# A helical minibinder against a YdhG-like domain-containing protein

The target is a bacterial YdhG-like domain-containing protein.

Target sequence: MNAKPTDIDGYLSAVPDDARATLEKLRRTIKAVAPGAVESVSYGVPTFKYQGRPLIYIGAAKNHCAIYGMNVGAYQDELAAYDTAKGTIRFPPNEPPPKALVKKLVSDRLAEIDAAATGRKRKKPDPGTPVRRRPPGEGESVRATRAEGGMDAGAST

Starting binder sequence: HEEEEEEEEFFRLLDEFMGILGDLESFSREALYEILRAMIEVYRRAGEREEAEKLEKILEIVKSGNYTEEERERMLKEIEEILERVRERRRQ

Backbone model:
């Protein structure tokens, strides 16, 4: 078999310049959120592991970049503009997910790994505040424009 | 509870493989080989011997390096079917 990159710098040297710049930004964001994570190359892509477990993978394909290893279903609203499948988020090199979303993805995965290590359930069924909804600045009026077809008429009887 | 979290981690790992495999036009044959070896080991540890044997047959094709883009897509579809059978069985 031909040699494959053994570290992220070697991998990045072989990708197009726009993908490389974007993956380097992702790398910095991941390292900032997860300073205890270890970088490597696994399965032919940049890999970050935390406590010996996969945290996140990133990479470049022919015409896009991708983030792998994410629970994409939990972020469907935030990822609506992206091509997603199973554990993968695909995006053009010049249109990566916002940094804040990447930080959230990584932070949530860190919490999952920490919970598994301690045996703690991450989602405790804490019933929300009882009936007393102190509606914060939810701005419940803001959706009114969508209501023209459904809300104002509701039922068309 | 803890067993459900480990099962979820198992399927997360398999979904990672499927995502990476779907991008194979840009990945080397070595990467595909490495992914299949990892899936086979995961399935054997999980007691999915029959499915692991099916993955091993695909691995031999990959080792040979003799496959077209269409053959790669069929292999990915077959791998996905294996994944779904295991997922369905374990959710029951």
């Amino acid at each position: 078999m031909n040699a494959k990159p053994t570290d992220i710098d070697g991998y990045l040297s072989a990708v197009p310049d726009d993908a490389r710049a974007t993956l380097e930004k992702l790398r910095r964001t991941i390292k900032a959120v997860a300073p205890g994570a270890v970088e490597s190359v696994s399965y032919g892509v940049p890999t970050f592991k935390y406590q010996g477990r996969p945290l996140i993978y990133i990479g470049a394909a022919k015409n896009h970049c991708a983030i792998y290893g994410m629970n994409v279903g939990a972020y469907q609203d935030e990822l609506a503009a992206y091509d997603t499948a199973k554990g993968t988020i695909r995006f053009p090199p010049n249109e990566p997910p916002p940094k804040a979303l990447v930080k959230k993805l990584v932070s949530d995965r860190l919490a999952e790994i920490d919970a598994a290590a301690t045996g703690r359930k991450r989602k405790k069924p804490d019933p929300g505040t009882p009936v007393r909804r102190r509606p914060p600045g939810e701005g419940e009026s803001v959706r009114a424009t969508r209501a023209e077809g459904g809300m104002d008429a509701g039922a068309s009887t | 509870h803890e067993e459900e979290e480990e099962e979820e981690e198992f399927f997360r790992l398999l979904d990672e493989f499927m995502g990476i495999l779907g991008d194979l036009e840009s990945f080397s044959r070595e990467a595909l080989y490495e992914i299949l070896r990892a899936m086979i080991e995961v399935y054997r540890r999980a007691g999915e011997r029959e499915e692991a044997e099916k993955l091993e047959k695909i691995l031999e094709i990959v080792k040979s390096g003799n496959y077209t883009e269409e053959e790669r897509e069929r292999m990915l579809k077959e791998i996905e079917e294996i994944l779904e059978r295991v997922r369905e069985r374990r959710r029951q």

The structures and outcomes below are computed, not measured; each outcome reflects how a model rated the predicted interface.

## The first helix, from Glu5 to Gly19

Trial 1 made the change glutamate 9 to arginine. Glu9 sits on the binder's first helix, where it formed salt bridges with the target's Arg53 and Arg109. Compared with the reference, here the starting design, the change was predicted to reduce affinity for the target by a large margin, so the reference stayed. The model gave no trustworthy placement for the variant, so its new contacts can't be read. A likely reason is charge: arginine puts a positive group where the target already presents two.

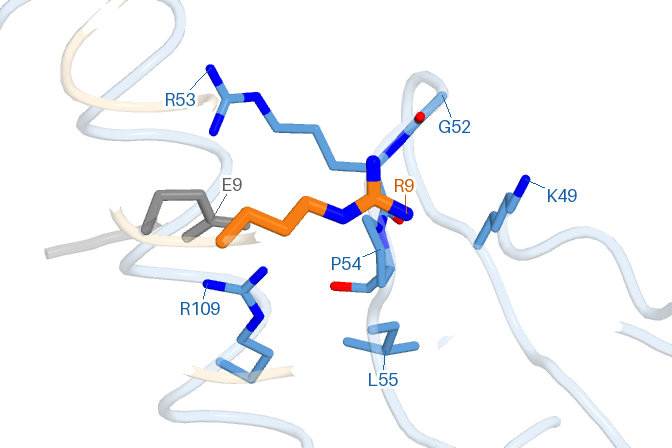
Glutamate 9 to arginine near target residues Arg53 and Arg109, with the variant laid onto the earlier design's pose; the old side chain is gray, the new one orange and the target's residues blue. Only one of the repeated predictions is pictured each time, with dashes for its possible hydrogen bonds; only those that persist from model to model count as bonds in the text.

Trial 2 changed glycine 19 to glutamine. Gly19, further along the same helix, has no side chain, and its backbone hydrogen-bonded to the target's Arg90. With glutamine there, the complex was predicted to form far less readily, and the reference was kept. Again no reliable pose emerged. Glutamine adds a long side chain where there was none, and the interface probably has little room for it.

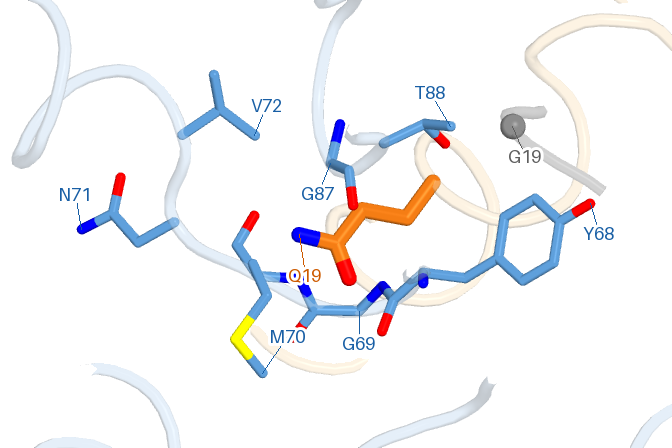
Glycine 19 to glutamine near target residues Tyr68, Gly69 and Arg90's neighbor Thr88, with the variant laid onto the earlier design's pose.

Trial 3 changed glutamate 5 to valine. Near the start of the helix, Glu5 made only slight contact with the target's Ala115, Ala116, Arg120, Lys121 and Arg122. The predicted verdict was neutral for binding, and the change was not carried forward. Val5 still grazed Arg120 and Lys121 in a somewhat shifted pose. Glutamate's charge would suit these basic residues, but with contact this light there was probably little to lose.

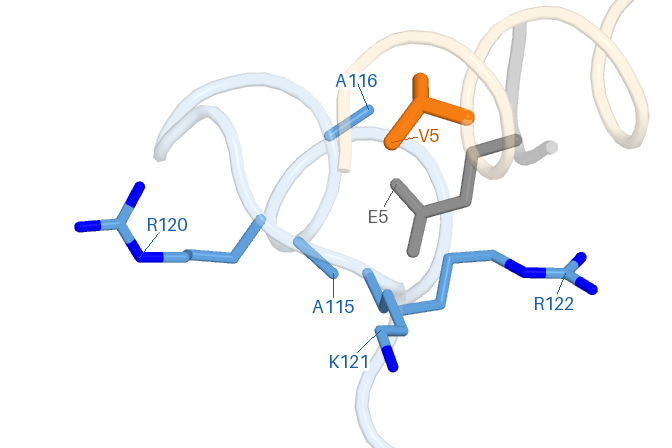
Glutamate 5 to valine, with target residues Ala115, Ala116, Arg120, Lys121 and Arg122.

Trial 4 returned to position 9, changing glutamate 9 to lysine. The reference still had Glu9 paired with the target's Arg53 and Arg109. In this binder, the change was predicted to reduce binding severely, and Glu9 stayed. No dependable pose was found. Lysine is shaped differently from arginine but carries the same positive charge, so repulsion from the two target arginines remains the simplest inference.

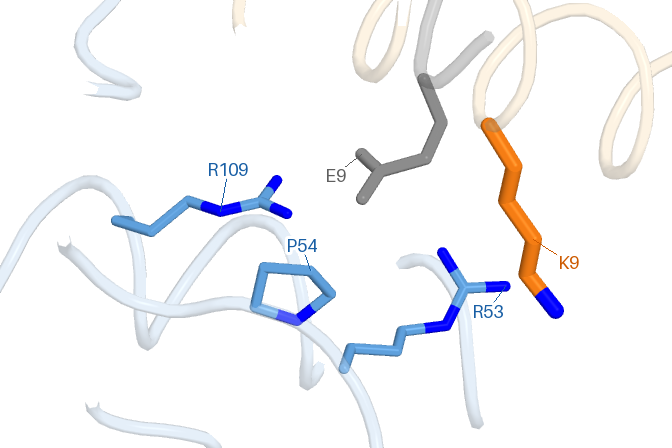
Glutamate 9 to lysine near target residues Arg53, Pro54 and Arg109, with the variant laid onto the earlier design's pose.

## The N-terminus and Glu34 on the second helix

Trial 5 changed histidine 1 to tyrosine. His1 lies in the loop before the first helix and had no lasting contact with the target. Compared with the reference, the change was predicted to preserve affinity for the target, and the reference stayed. Tyr1 made no lasting contact either. The pose shifted, and two salt bridges elsewhere disappeared, Glu9 with Arg109 and Glu84 with Lys86; the contacts don't explain why the rating held.

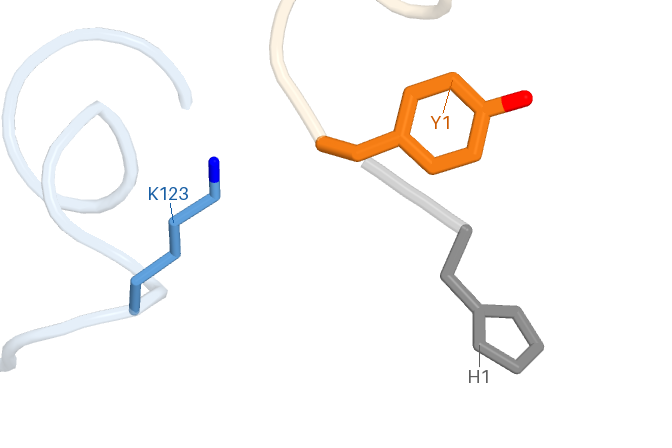
Histidine 1 to tyrosine, with the old binder laid onto the new pose and target residue Lys123 drawn.

Trial 6 changed glutamate 34 to lysine. On the second helix, Glu34 packed against the target's Tyr43, and its side chain hydrogen-bonded to that residue's backbone. With lysine, the complex was predicted to form far less readily, so Glu34 was retained. The model could not settle on a pose. Lysine reverses the charge and probably cannot replace glutamate's hydrogen bond.

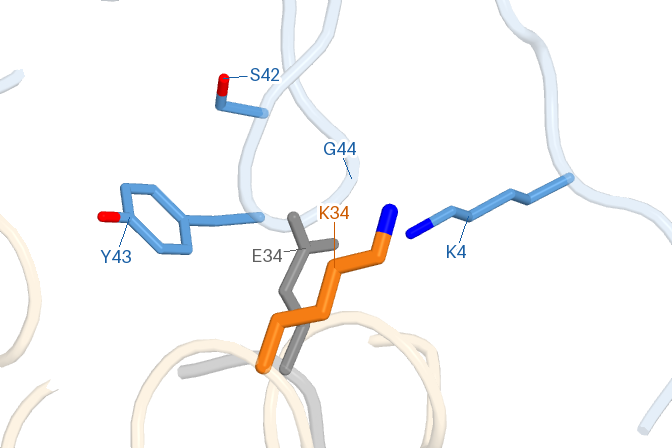
Glutamate 34 to lysine near target residues Lys4, Ser42, Tyr43 and Gly44, with the variant laid onto the earlier design's pose.

## Ile20, Asp15 and Phe17 on the first helix

Trial 7 changed isoleucine 20 to threonine. Ile20 packed against the target's Tyr68. The predicted verdict was strongly destabilizing for binding, and the reference was unchanged. No convincing pose was obtained. Threonine is smaller and more polar than isoleucine, so it probably gives the tyrosine a poorer greasy surface.

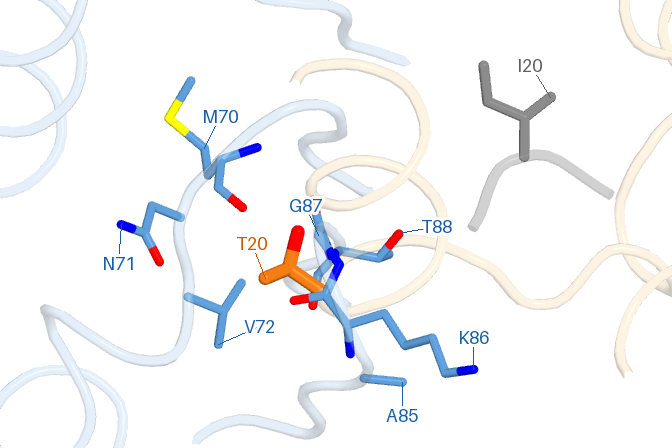
Isoleucine 20 to threonine near target residues including Met70, Val72 and Thr88, with the variant laid onto the earlier design's pose.

Trial 8 changed aspartate 15 to asparagine. Asp15 rested against the target's Lys86. In this binder, the change was predicted not to alter binding, and it was not adopted. Asn15 had no lasting target contact, perhaps because it lacks the negative charge that suits a lysine. The pose shifted: Glu16 now packed against Pro54, while Glu9 lost its salt bridge with Arg109, and Glu84 and Arg87 both lost their contacts with Lys86.

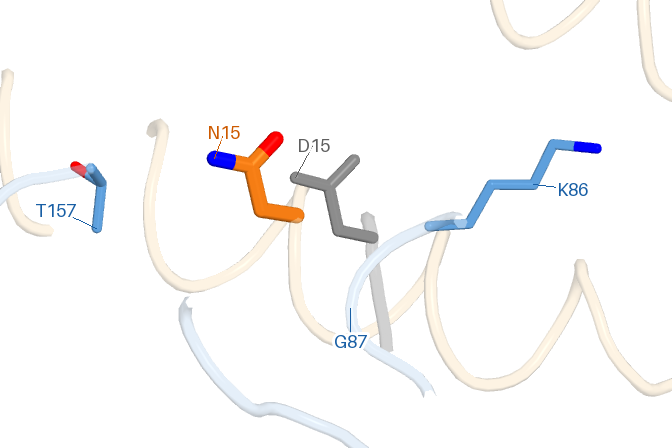
Aspartate 15 to asparagine, with target residues Lys86, Gly87 and Thr157.

Trial 9 changed phenylalanine 17 to tryptophan. Phe17 packed against the target's Tyr43. Compared with the reference, the change was predicted to enhance affinity for the target, and the Trp17 design became the new reference. Trp17 kept the packing and added a hydrogen bond to Tyr43, in a shifted pose. Tryptophan is larger and, unlike phenylalanine, can hydrogen-bond through its side chain, which probably helped.

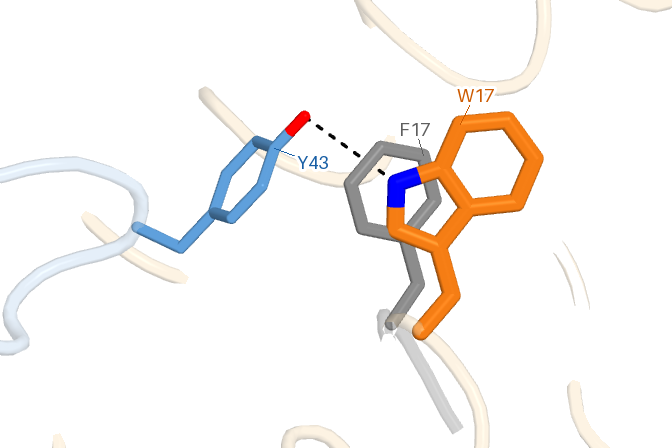
Phenylalanine 17 to tryptophan, with target residue Tyr43.

## The second helix around Tyr43

Trial 10 changed alanine 31 to valine. Ala31 came only lightly near the target's Tyr43 and Gly44. With valine, the complex was predicted to form less readily, and Ala31 stayed. Val31 touched the same two residues just as lightly, but the pose shifted, Trp17 lost its hydrogen bond to Tyr43, and Ile20 no longer packed there. Valine's extra bulk may have disturbed a close fit.

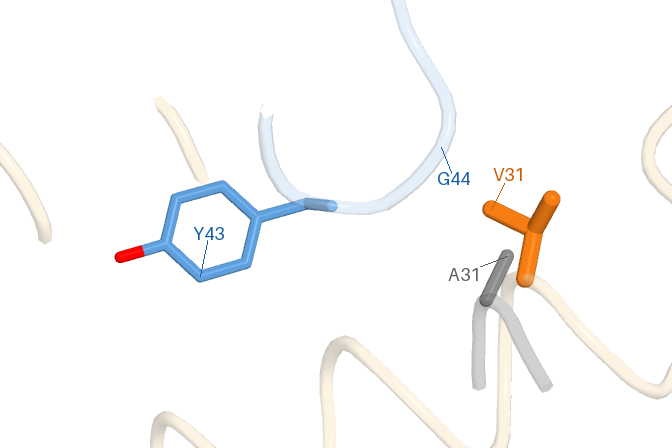
Alanine 31 to valine, with target residues Tyr43 and Gly44.

Trial 11 repeated the change glutamate 34 to lysine, now alongside Trp17. Glu34 still packed against the target's Tyr43 and hydrogen-bonded to its backbone. The predicted verdict was again strongly destabilizing for binding, and the reference stood. No usable pose resulted. The inference from the earlier background still fits: a positive side chain is a poor substitute here.

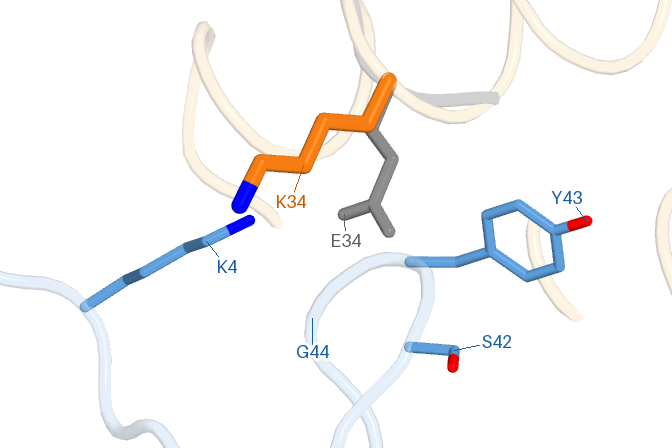
Glutamate 34 to lysine in the Trp17 background, near target residues Lys4, Ser42, Tyr43 and Gly44, with the variant laid onto the earlier design's pose.

Trial 12 changed alanine 38 to aspartate. Ala38, one turn beyond Glu34, packed against the target's Tyr43. In this binder, the change was predicted to boost binding, and Asp38 joined Trp17 in the new reference. Asp38 kept the packing and hydrogen-bonded to Tyr43, while Ala31 now packed there too. The likely gain is a polar partner for the tyrosine, which alanine's side chain cannot provide.

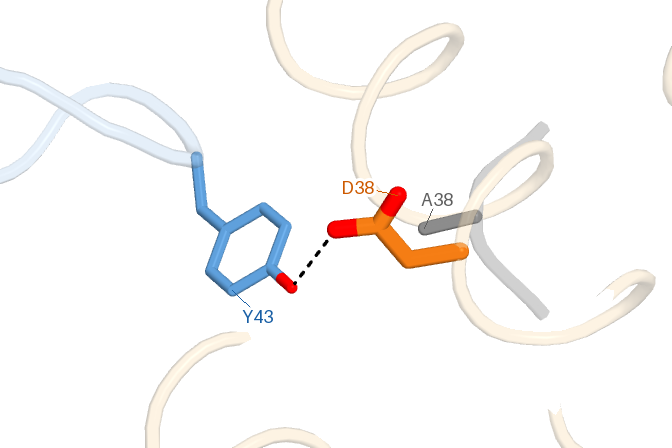
Alanine 38 to aspartate, with target residue Tyr43.

## The N-terminus, Glu34 and Glu16

Trial 13 changed histidine 1 to serine. His1 made only passing contact with the target's Lys121. Compared with the reference, the change was predicted to preserve affinity for the target, and it was not carried forward. Ser1 had no lasting contact, in keeping with a position that contributes little.

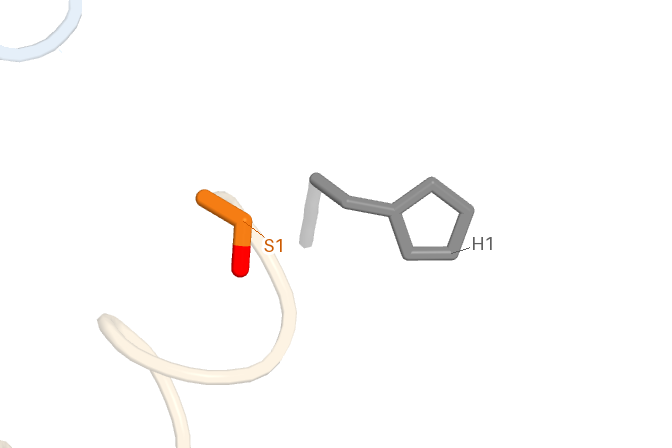
Histidine 1 to serine, with the old binder laid onto the new pose and no target residue close enough to be drawn.

Trial 14 changed glutamate 34 to leucine. In the current reference, Glu34 formed a salt bridge with the target's Lys4 as well as packing against Tyr43 and hydrogen-bonding to its backbone. With leucine, the complex was predicted to form less readily, and Glu34 stayed. Leu34 still packed against Tyr43, but a nonpolar side chain cannot supply the salt bridge or the hydrogen bond, which probably accounts for the loss.

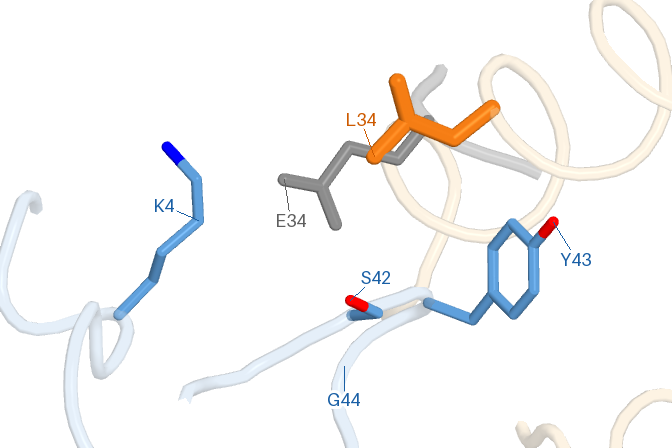
Glutamate 34 to leucine, with target residues Lys4, Ser42, Tyr43 and Gly44.

Trial 15 changed glutamate 16 to leucine. On the first helix, Glu16 packed against the target's Pro54 and Tyr57. The predicted verdict was stabilizing for binding, and Leu16 entered the reference. Leu16 packed against Tyr43, Tyr57, Tyr68 and Gly69. A nonpolar side chain probably suits this tyrosine-rich surface better than a charged one. The pose also shifted, with Glu84 now bridging to Lys86 and Ile20 no longer packing on Tyr57.

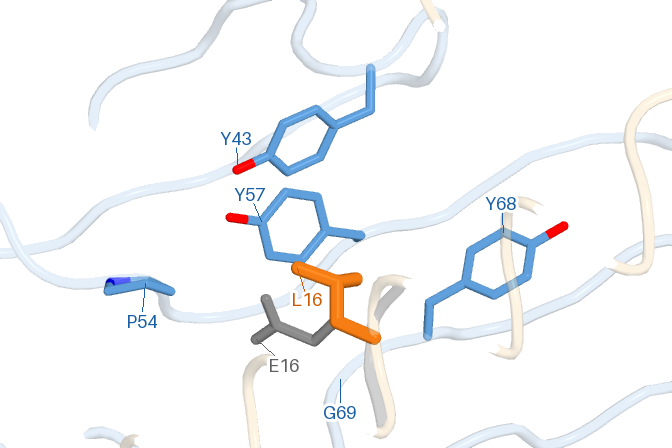
Glutamate 16 to leucine, with target residues Tyr43, Pro54, Tyr57, Tyr68 and Gly69.

Trial 16 changed glutamate 34 to isoleucine. Glu34 held the same contacts with the target's Lys4 and Tyr43 as before. In this binder, the change was predicted to reduce binding greatly, and the reference stayed. Ile34 only grazed Tyr43. Trp17 lost its hydrogen bond to Tyr43, Ala31 its packing there, and Glu30 its contact with Lys4. Like leucine, isoleucine lacks the charge, and here most of the packing went as well.

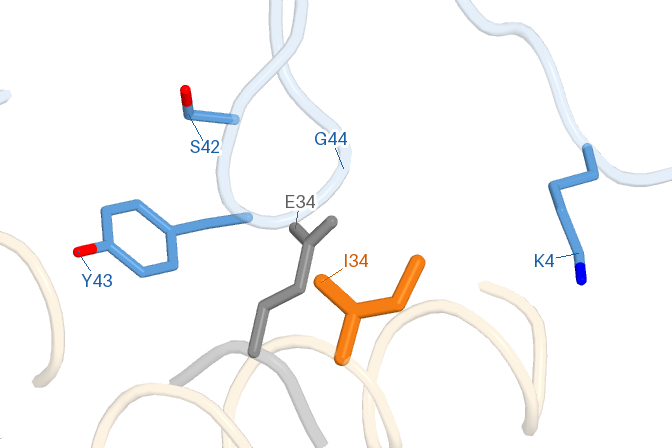
Glutamate 34 to isoleucine, with target residues Lys4, Ser42, Tyr43 and Gly44.

## The resulting complex

The best design was the one from trial 15, carrying Leu16, Trp17 and Asp38. It was predicted to bind far better than the starting design, with a confidently modelled interface, though whether it really binds is unknown.

Final binder sequence: HEEEEEEEEFFRLLDLWMGILGDLESFSREALYEILRDMIEVYRRAGEREEAEKLEKILEIVKSGNYTEEERERMLKEIEEILERVRERRRQ

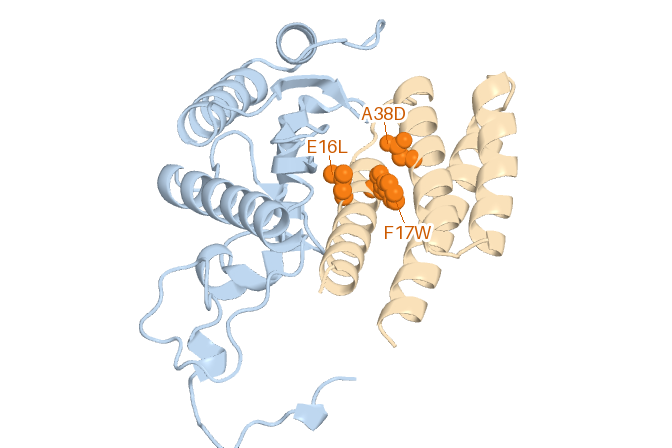
The whole final complex, with the target pale blue, the binder pale orange and the side chains that differ from the start shown as orange spheres.

## What this target wants from a binder

The predictions favor a binder that surrounds the target's Tyr43 with both packing and polar contacts. Position 17 favors a large aromatic side chain, with tryptophan preferred to phenylalanine, and position 38 favors aspartate over alanine. Position 34 favors glutamate: lysine, leucine and isoleucine were all predicted to be worse, so packing alone does not suffice there. Position 31 is better left as alanine than enlarged to valine.

Nearby, position 16 favors leucine over glutamate against the tyrosines, and position 20 favors isoleucine over the smaller, more polar threonine. Position 9 needs a negative charge facing Arg53 and Arg109; both positive replacements were predicted to fail badly. Position 19 favors glycine, at least over glutamine. The salt bridges from Asp23 to Arg90 and from Arg12 to Glu112 also appear in the final model, but neither residue was varied.

Positions 1 and 5 tolerated the changes tried, as did position 15, so they look like poor places to seek large gains. Above all, the predictions advise against placing positive charge beside the target's arginines or at position 34, and against adding bulk where the helices sit close to the target.